Reshaping a minibinder against a SUI1 domain

The surface our binder covers combines strands, loops and parts of helices, with charged and polar side chains around a few small, nonpolar ones. It belongs to a SUI1 domain-containing protein from the leotiomyceta fungi. The binder has 74 residues and faces this surface with its first and third helices.

Here is the target: MSIENLKSHDPFADADEDTGETKQSQDYIHIRIQQRNGRKTLTTVQGLPKKFDQKKILKVIKKKFACNGTIVADTEMGEVIQLQGDQRKDVQEFLTDKKEGLELDAKTIKVHGF

And here is the starting binder: SELPEDLMDRALSAIWDLVEDGMLMVDRVVRAAMRRLRKYVGGDRKLRRELRRFVRKNARIIVRKEKAYLAENQ

In silico complex, binder last:
């Protein structure tokens, strides 16, 4: 008899209750690496909490890790930090560092390999 | 006291490009990066000196990172 399931849901509520895959992606911070060309690599950071100013974070990362980077908007993934080179270890340490980092919980961070 | 932000960005990109293409000697990287960056410095000797210091500091870090990456992925 639950024929009116689509009316019981606010359209915005349905968006908030997306599938586990989508919600799981939004609940986690993803650090990924890609090979761009030959040996050249790119590290991406997706899913940083919105309370963080990503431009300021990128500025700190550039200075601490000696890398260049940019922030790109993705229609599906939101703002993504792109870093030149393999920065997976340094980014993970920065995100969780309680003295000079963002003090994020390591359980909320997924580091992906090739 | 600090370099212009856009010059620092160009320097970091130049160093990474050189190192990822296989240049793993710091002194070579510094020289090559400074040649690529010459047009942004002009004749400003103070700016050139500051840029070289920045490039050398970061080249040491980047070469070390790339060597570690190559050792791990070979």
């Amino acid at each position: 008899m639950s024929i009116e399931n689509l009316k019981s849901h606010d359209p915005f509520a349905d968006a908030d209750e997306d599938t586990g895959e989508t919600k799981q992606s939004q609940d986690y911070i993803h650090i990924r690496i890609q090979q761009r060309n030959g040996r050249k690599t790119l590290t991406t950071v997706q899913g940083l909490p919105k309370k963080f100013d990503q431009k300021k974070i990128l500025k700190v990362i550039k200075k601490k890790f000696a890398c260049n980077g940019t922030i790109v908007a993705d229609t599906e993934m939101g703002e993504v930090i792109q870093l030149q080179g393999d920065q997976r270890k340094d980014v993970q340490e920065f995100l969780t560092d309680k003295k000079e980092g963002l003090e994020l919980d390591a359980k909320t961070i997924k580091v992906h390999g090739f | 006291s600090e370099l212009p932000e856009d010059l620092m960005d160009r320097a970091l990109s130049a160093i990474w490009d050189l190192v990822e293409d296989g240049m793993l000697m710091v002194d070579r990287v510094v020289r090559a990066a400074m040649r690529r960056l010459r047009k942004y410095v002009g004749g400003d000797r103070k700016l050139r000196r500051e840029l070289r210091r920045f490039v050398r500091k970061n080249a040491r870090i980047i070469v070390r990172k790339e060597k570690a990456y190559l050792a791990e992925n070979q």

Every structure and outcome we discuss is computed, and none is measured in a laboratory. All changes are in the binder, and we compare each mutant with the working design, the best one so far.

Mutant 1. With E72L, the binder likely ranks alongside the starting design. Glu72, in helix 3, forms a salt bridge with the target's Lys89, while leucine finds no lasting partner. That bridge seems dispensable, as exposed ion pairs often are. We keep the starting design.

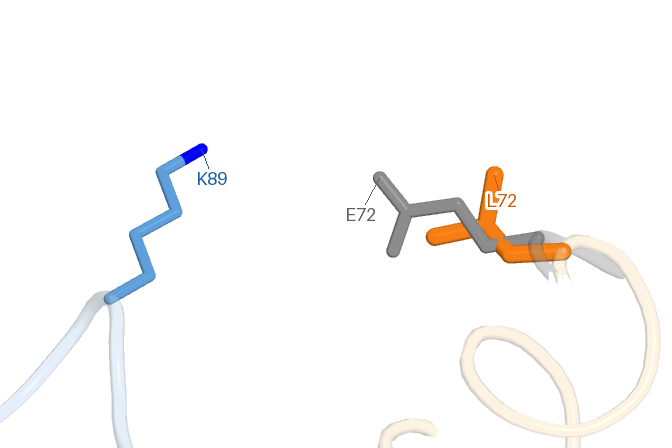
E72L near the target's Lys89, with the old side chain in gray, the new one in orange and target residues in blue. Dashes in these pictures mark polar contacts in a single prediction; the text counts only contacts that most of the models share.

Mutant 2. If we introduce E20G, binding is predicted to stay about the same. Glu20, in helix 1, pairs with the target's Arg36, rests against Lys40 and hydrogen-bonds to Thr41. Glycine only grazes Arg39 and Lys40. The binder's Tyr69 gains a hydrogen bond to the target's Gln35, which may compensate. We leave this change behind.

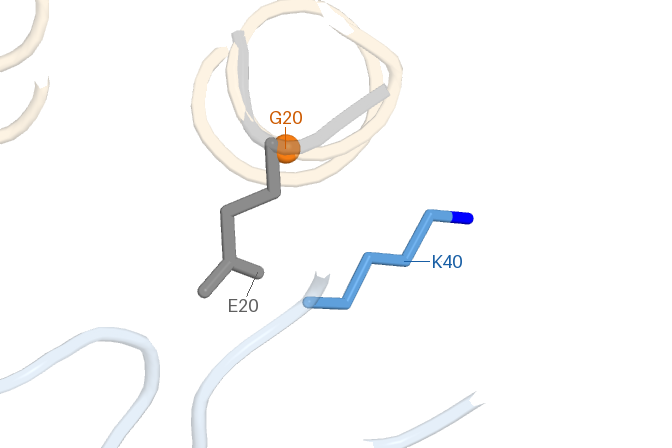
E20G near the target's Lys40, with the old binder superimposed on the new pose.

Mutant 3. Modelled with the target, the M8E and S13D mutant is seemingly a stronger binder. In helix 1, position 8 stays off the interface. Ser13 hydrogen-bonds to the target's Asn68, while aspartate, with two accepting oxygens, reaches both Asn68 and Gln84. The binder's Trp16 also gains a bond to Gln84, though its Glu5 loses the target's Lys59. Asp13 is the plausible cause, but the changes come together, and both enter the working design.

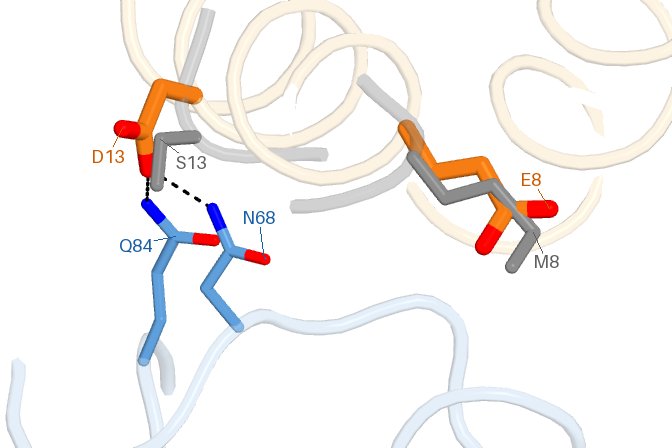
S13D and M8E, shown with the target's Asn68 and Gln84.

Mutant 4. With E66R, the binder likely ranks above the working design. Glu66, in helix 3, has no regular partner, whereas arginine hydrogen-bonds to the backbone of the target's Arg39. A long hydrogen-bond donor appears to suit this strand. This single change earns the credit, and we carry it forward.

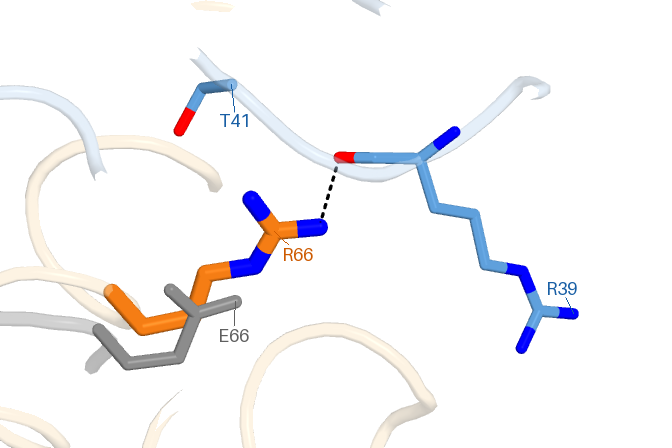
E66R beside the target's Arg39 and Thr41.

Mutant 5. If we introduce D13E and E72G, binding is expected to weaken. Glu13 only brushes the target's Asn68 and Gln84, losing aspartate's hydrogen bonds, and neighboring helix 1 contacts fall away too. The extra carbon may misplace the carboxylate. Position 72 makes no contact before or after, although glycine could loosen its helix. We keep neither change.

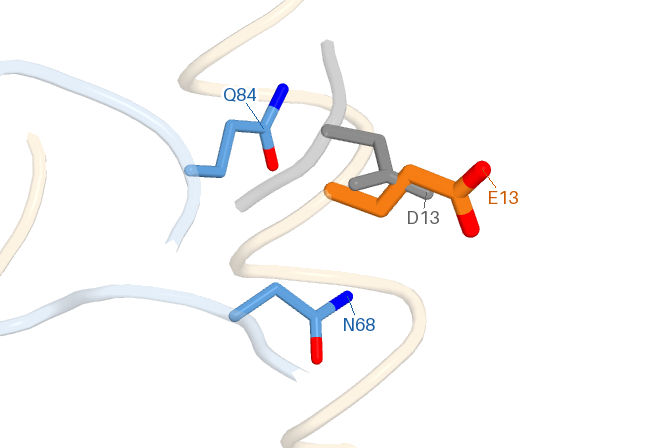
D13E with the target's Asn68 and Gln84.

Mutant 6. The modelled D9H and D13T mutant seems no different as a binder. In helix 1, His9 keeps aspartate's contacts with the target's Asn68 and adds a hydrogen bond. Thr13 holds Asn68 but lets go of Gln84, as does the binder's Trp16. Gain and loss may cancel, and the working design stands.

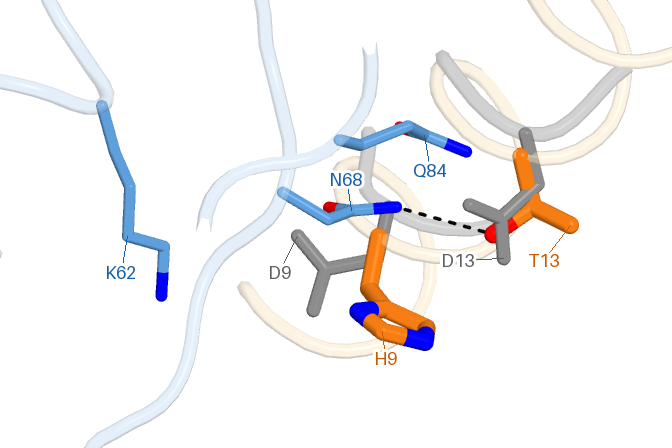
D9H and D13T with the target's Lys62, Asn68 and Gln84.

Mutant 7. With L12Q and D17I, the binder likely ranks far below the working design. Leu12 lies against the target's loop of Ala66, Cys67 and Asn68. Glutamine bonds to the target's Lys62 backbone but leaves Asn68, and puts a polar group where a nonpolar one sat. Further along helix 1, Ile17 forfeits aspartate's salt bridge to the target's Lys40. Either change could be costly, and we drop both.

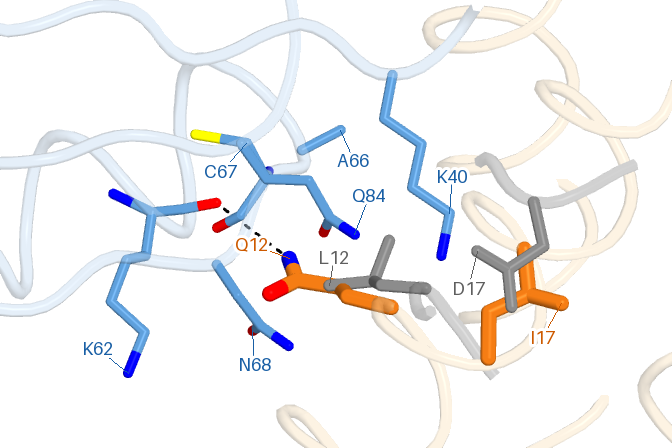
L12Q and D17I with the target's Lys40, Lys62, Ala66, Cys67, Asn68 and Gln84.

Mutant 8. If we introduce L12I and K46R, binding is predicted to improve. Ile12 covers the same target loop as leucine, while position 46, in helix 3, remains away from the target. The binder's Trp16 even loses its bond to the target's Gln84. Isoleucine may fit more snugly, but the contacts don't explain the gain. Both changes join the working design.

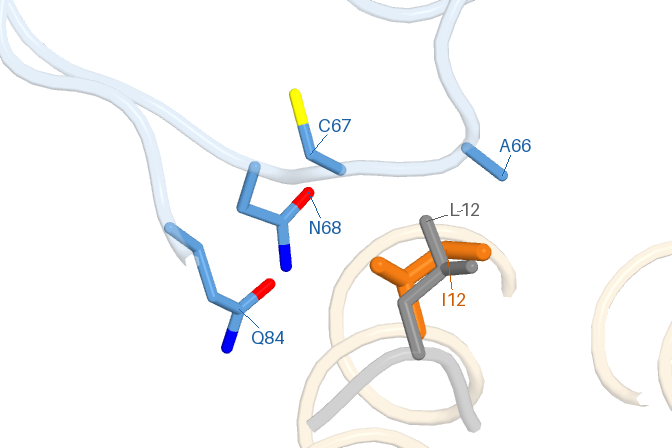
L12I with the target's Ala66, Cys67, Asn68 and Gln84.

Mutant 9. In the modelled complex, E5D with R66E appears to bind more weakly. Position 5, in helix 1, is unengaged either way. Returning to Glu66 removes the bond to the target's Arg39 backbone, and the binder's Tyr69 slips off the target's Ile33. This mirrors mutant 4 and points to the arginine, which we retain along with Glu5.

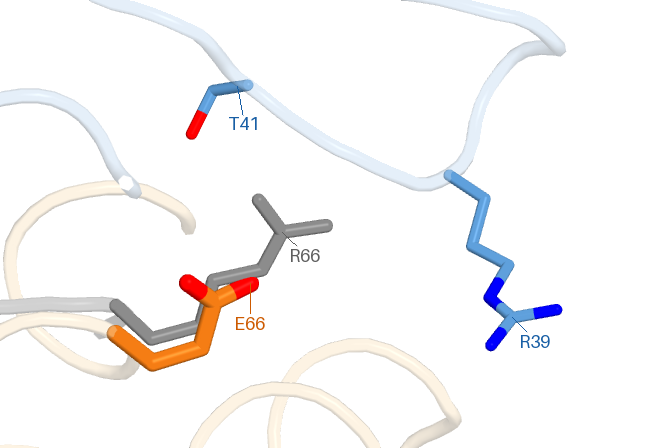
R66E beside the target's Arg39 and Thr41.

Mutant 10. With E20P and A32V, the binder likely ranks below the working design. Position 32, in helix 2, makes no target contact. Pro20 loses glutamate's hydrogen bonds to the target's Thr41, and the binder's Arg66 and Tyr69 lose their holds on Arg39 and Thr41, respectively. Since glycine was tolerated, we suspect proline distorts helix 1. Neither change stays.

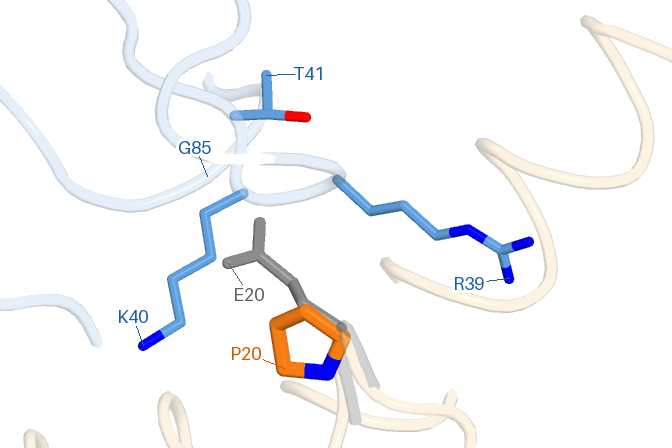
E20P with the target's Arg39, Lys40, Thr41 and Gly85.

Mutant 11. If we introduce D13T and I62W, the prediction is weaker binding. Thr13 keeps both of aspartate's partners this time. In helix 3, Ile62 rests on the target's Ala66, whereas tryptophan bonds to that residue's backbone and spreads over Cys67, Gln84 and Gly85. The binder's Trp16 loses Ala66 and Gly85 and now touches Lys40, suggesting two large rings compete for one site. We set the pair aside.

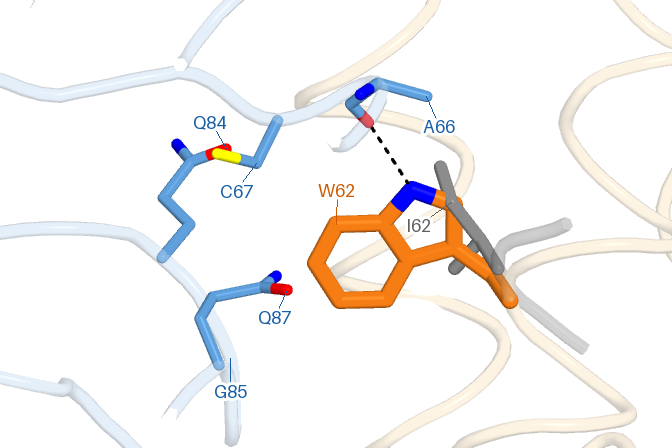
I62W with the target's Ala66, Cys67, Gln84, Gly85 and Gln87.

Mutant 12. The W16R and E72A mutant looks a much weaker binder in the model. Arg16, in helix 1, preserves tryptophan's contacts with the target's Ala66 backbone and Gln84, but uncovers Gly85. The binder's Glu20 and Arg66 also lose their hydrogen bonds. Ala72 gives up a bridge to the target's Arg88, along with an unfavorable closeness to Asp86. Given mutant 1, the missing ring is the likelier cause. We keep neither.

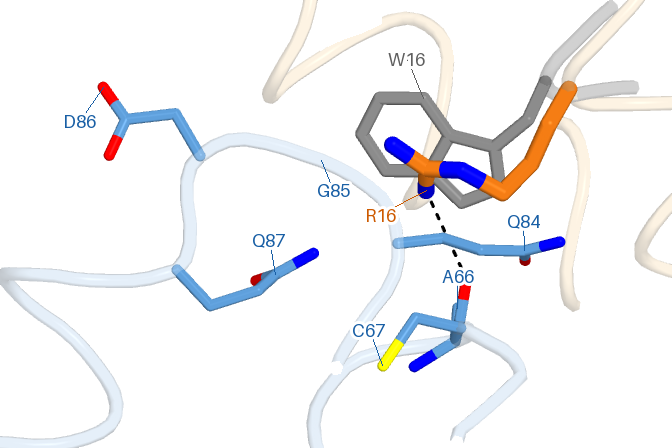
W16R with the target's Ala66, Cys67 and Gln84 through Gln87.

Mutant 13. With W16R and E20Y, the binder likely ranks below the working design. The pose shifts: Arg16 holds only the target's Gln84, and Tyr20 trades Lys40 and Thr41 for Gly38 and Arg39. In helix 3, Arg66 and Tyr69 lose strand contacts. Tryptophan's flat ring may help seat the whole binder, so the working design stays.

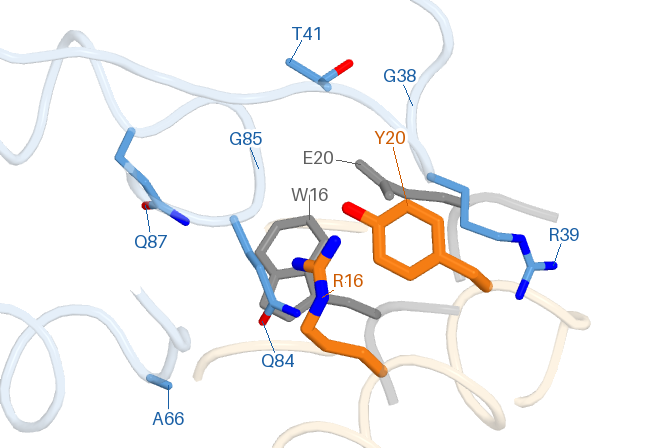
W16R and E20Y with the target's Gly38, Arg39, Thr41, Ala66, Gln84, Gly85 and Gln87.

Mutant 14. If we introduce K65S and R66P, binding is expected to weaken sharply. Lys65, in helix 3, ordinarily reaches the target's Phe65 backbone, Gln87 and Asp90, and Arg66 reaches Arg39. The mutant cannot be placed reliably, so we have no new contacts to interpret. Proline may disrupt the helix, though we can't separate the changes. Both are discarded.

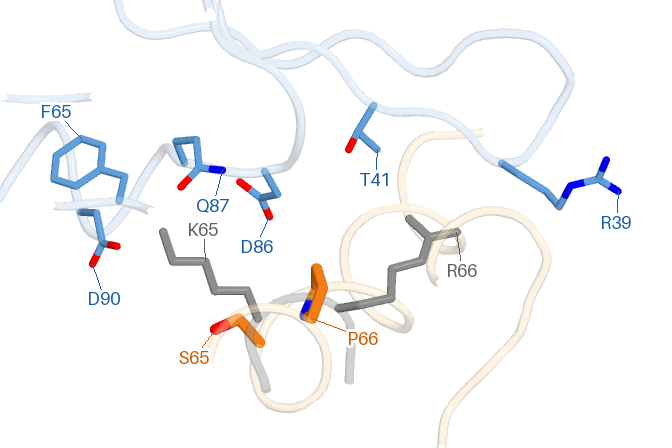
K65S and R66P superimposed on the earlier design's pose, with the target's Arg39, Thr41, Phe65, Asp86, Gln87 and Asp90.

Mutant 15. Modelled on the target, D6E with E20Y seems to bind about as well as the working design. Position 6, in helix 1, has no partner either way. Tyr20 keeps glutamate's contacts with the target's Lys40 and Thr41 backbone and adds a bond to the Gly85 backbone, while the binder's Asp17 loses its bridge. Tyrosine appears acceptable, which casts suspicion on Arg16 in mutant 13. Nothing carries forward.

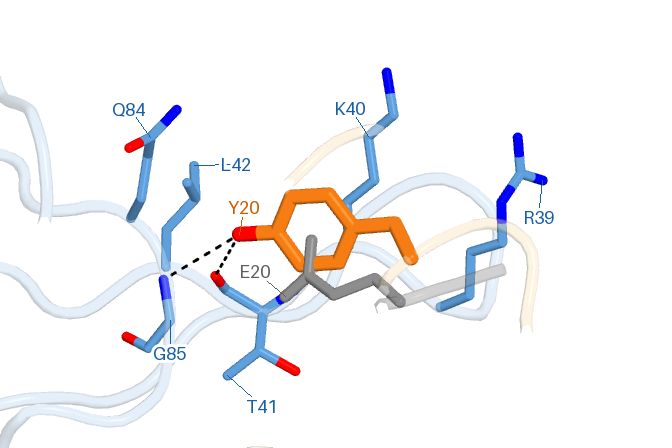
E20Y with the target's Arg39 through Leu42, Gln84 and Gly85.

Mutant 16. With E20P alone, the binder likely ranks far below the working design. Proline gives up the target's Lys40 and Thr41 and merely skims Arg39, while the binder's Arg66 and Tyr69 again lose strand contacts. Glycine and tyrosine can be accommodated, so the trouble is probably proline's backbone, which cannot donate a helical hydrogen bond. Glu20 stays.

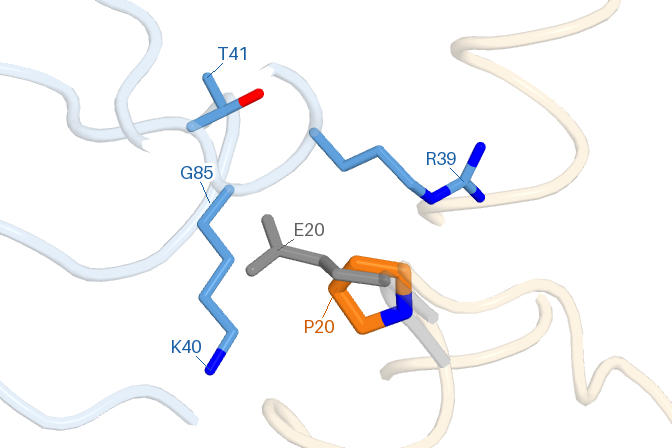
E20P alone, with the target's Arg39, Lys40, Thr41 and Gly85.

Mutant 17. If we introduce D17W and R66D, binding is predicted to fall steeply. Trp17 hardly meets the target's Lys40, aspartate's former salt-bridge partner. Asp66 swaps arginine's backbone bond for a salt bridge with the target's Arg39, but the binder's Asp21 loses its own bridge to that residue. The new pair may simply replace an old one while other contacts suffer. We drop both changes.

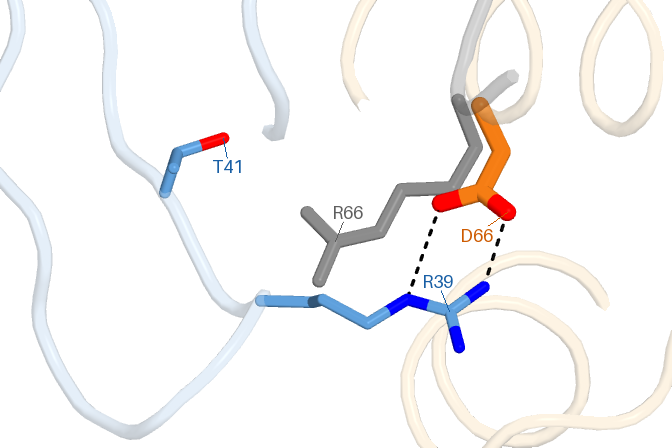
R66D beside the target's Arg39 and Thr41.

Mutant 18. The D9E and K65I mutant, as modelled, binds seemingly no differently. Glu9 reproduces aspartate's current contacts with the target's Lys62 and Asn68. Ile65 abandons lysine's polar network and leans on the target's Asp86, while the binder's Ile12 loses Ala66. That network appears replaceable, suggesting proline was the larger problem in mutant 14. The working design is unchanged.

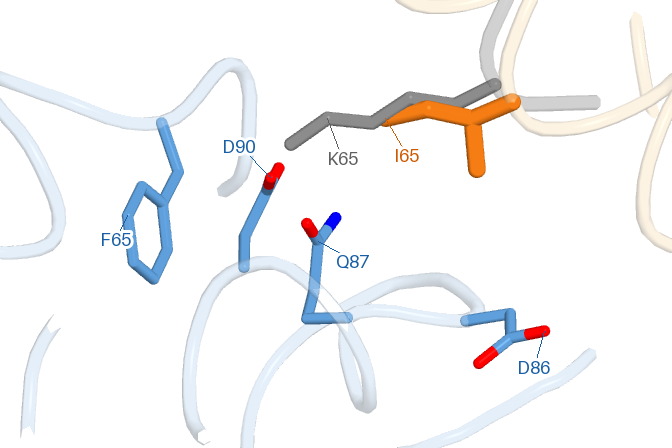
K65I with the target's Phe65, Asp86, Gln87 and Asp90.

Our best design, then, is mutant 8, carrying M8E, L12I, S13D, K46R and E66R. Its computed interface is confident, and it is predicted to bind far better than the start.

Here is its sequence: SELPEDLEDRAIDAIWDLVEDGMLMVDRVVRAAMRRLRKYVGGDRRLRRELRRFVRKNARIIVRKRKAYLAENQ

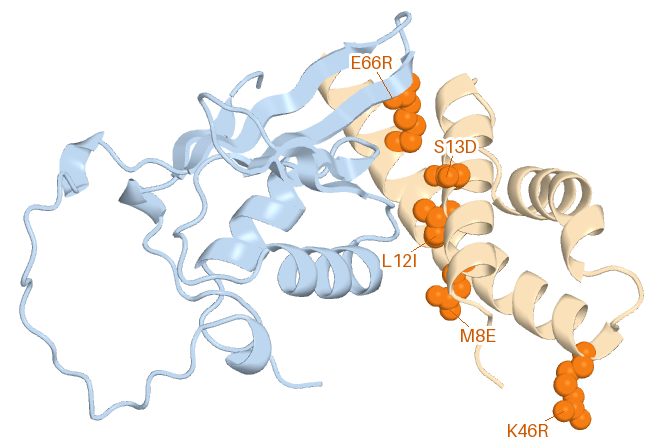
The final complex, with the target in pale blue, the binder in pale orange and side chains that differ from the start as orange spheres.

So what does this target want? The predictions favor nonpolar cover for its Ala66 loop, supplied by the binder's Ile12, Ile61 and Ile62, and a tryptophan at binder position 16 spanning Ala66, Gln84 and Gly85. They favor a short hydrogen-bonding side chain at 13, such as aspartate, facing the target's Asn68 and Gln84. Along the target's Arg39 to Thr41 strand, the clearest preference is arginine at binder position 66, with Tyr69 nearby. Aspartate at 17 also seems worth keeping for the target's Lys40, though it is never changed alone.

Binder positions 9, 20, 65 and 72 appear more forgiving, despite their polar contacts. The predictions argue against proline in the contacting helices, an acid at 66, arginine at 16 and, more tentatively, a polar residue at 12 or a second large ring at 62.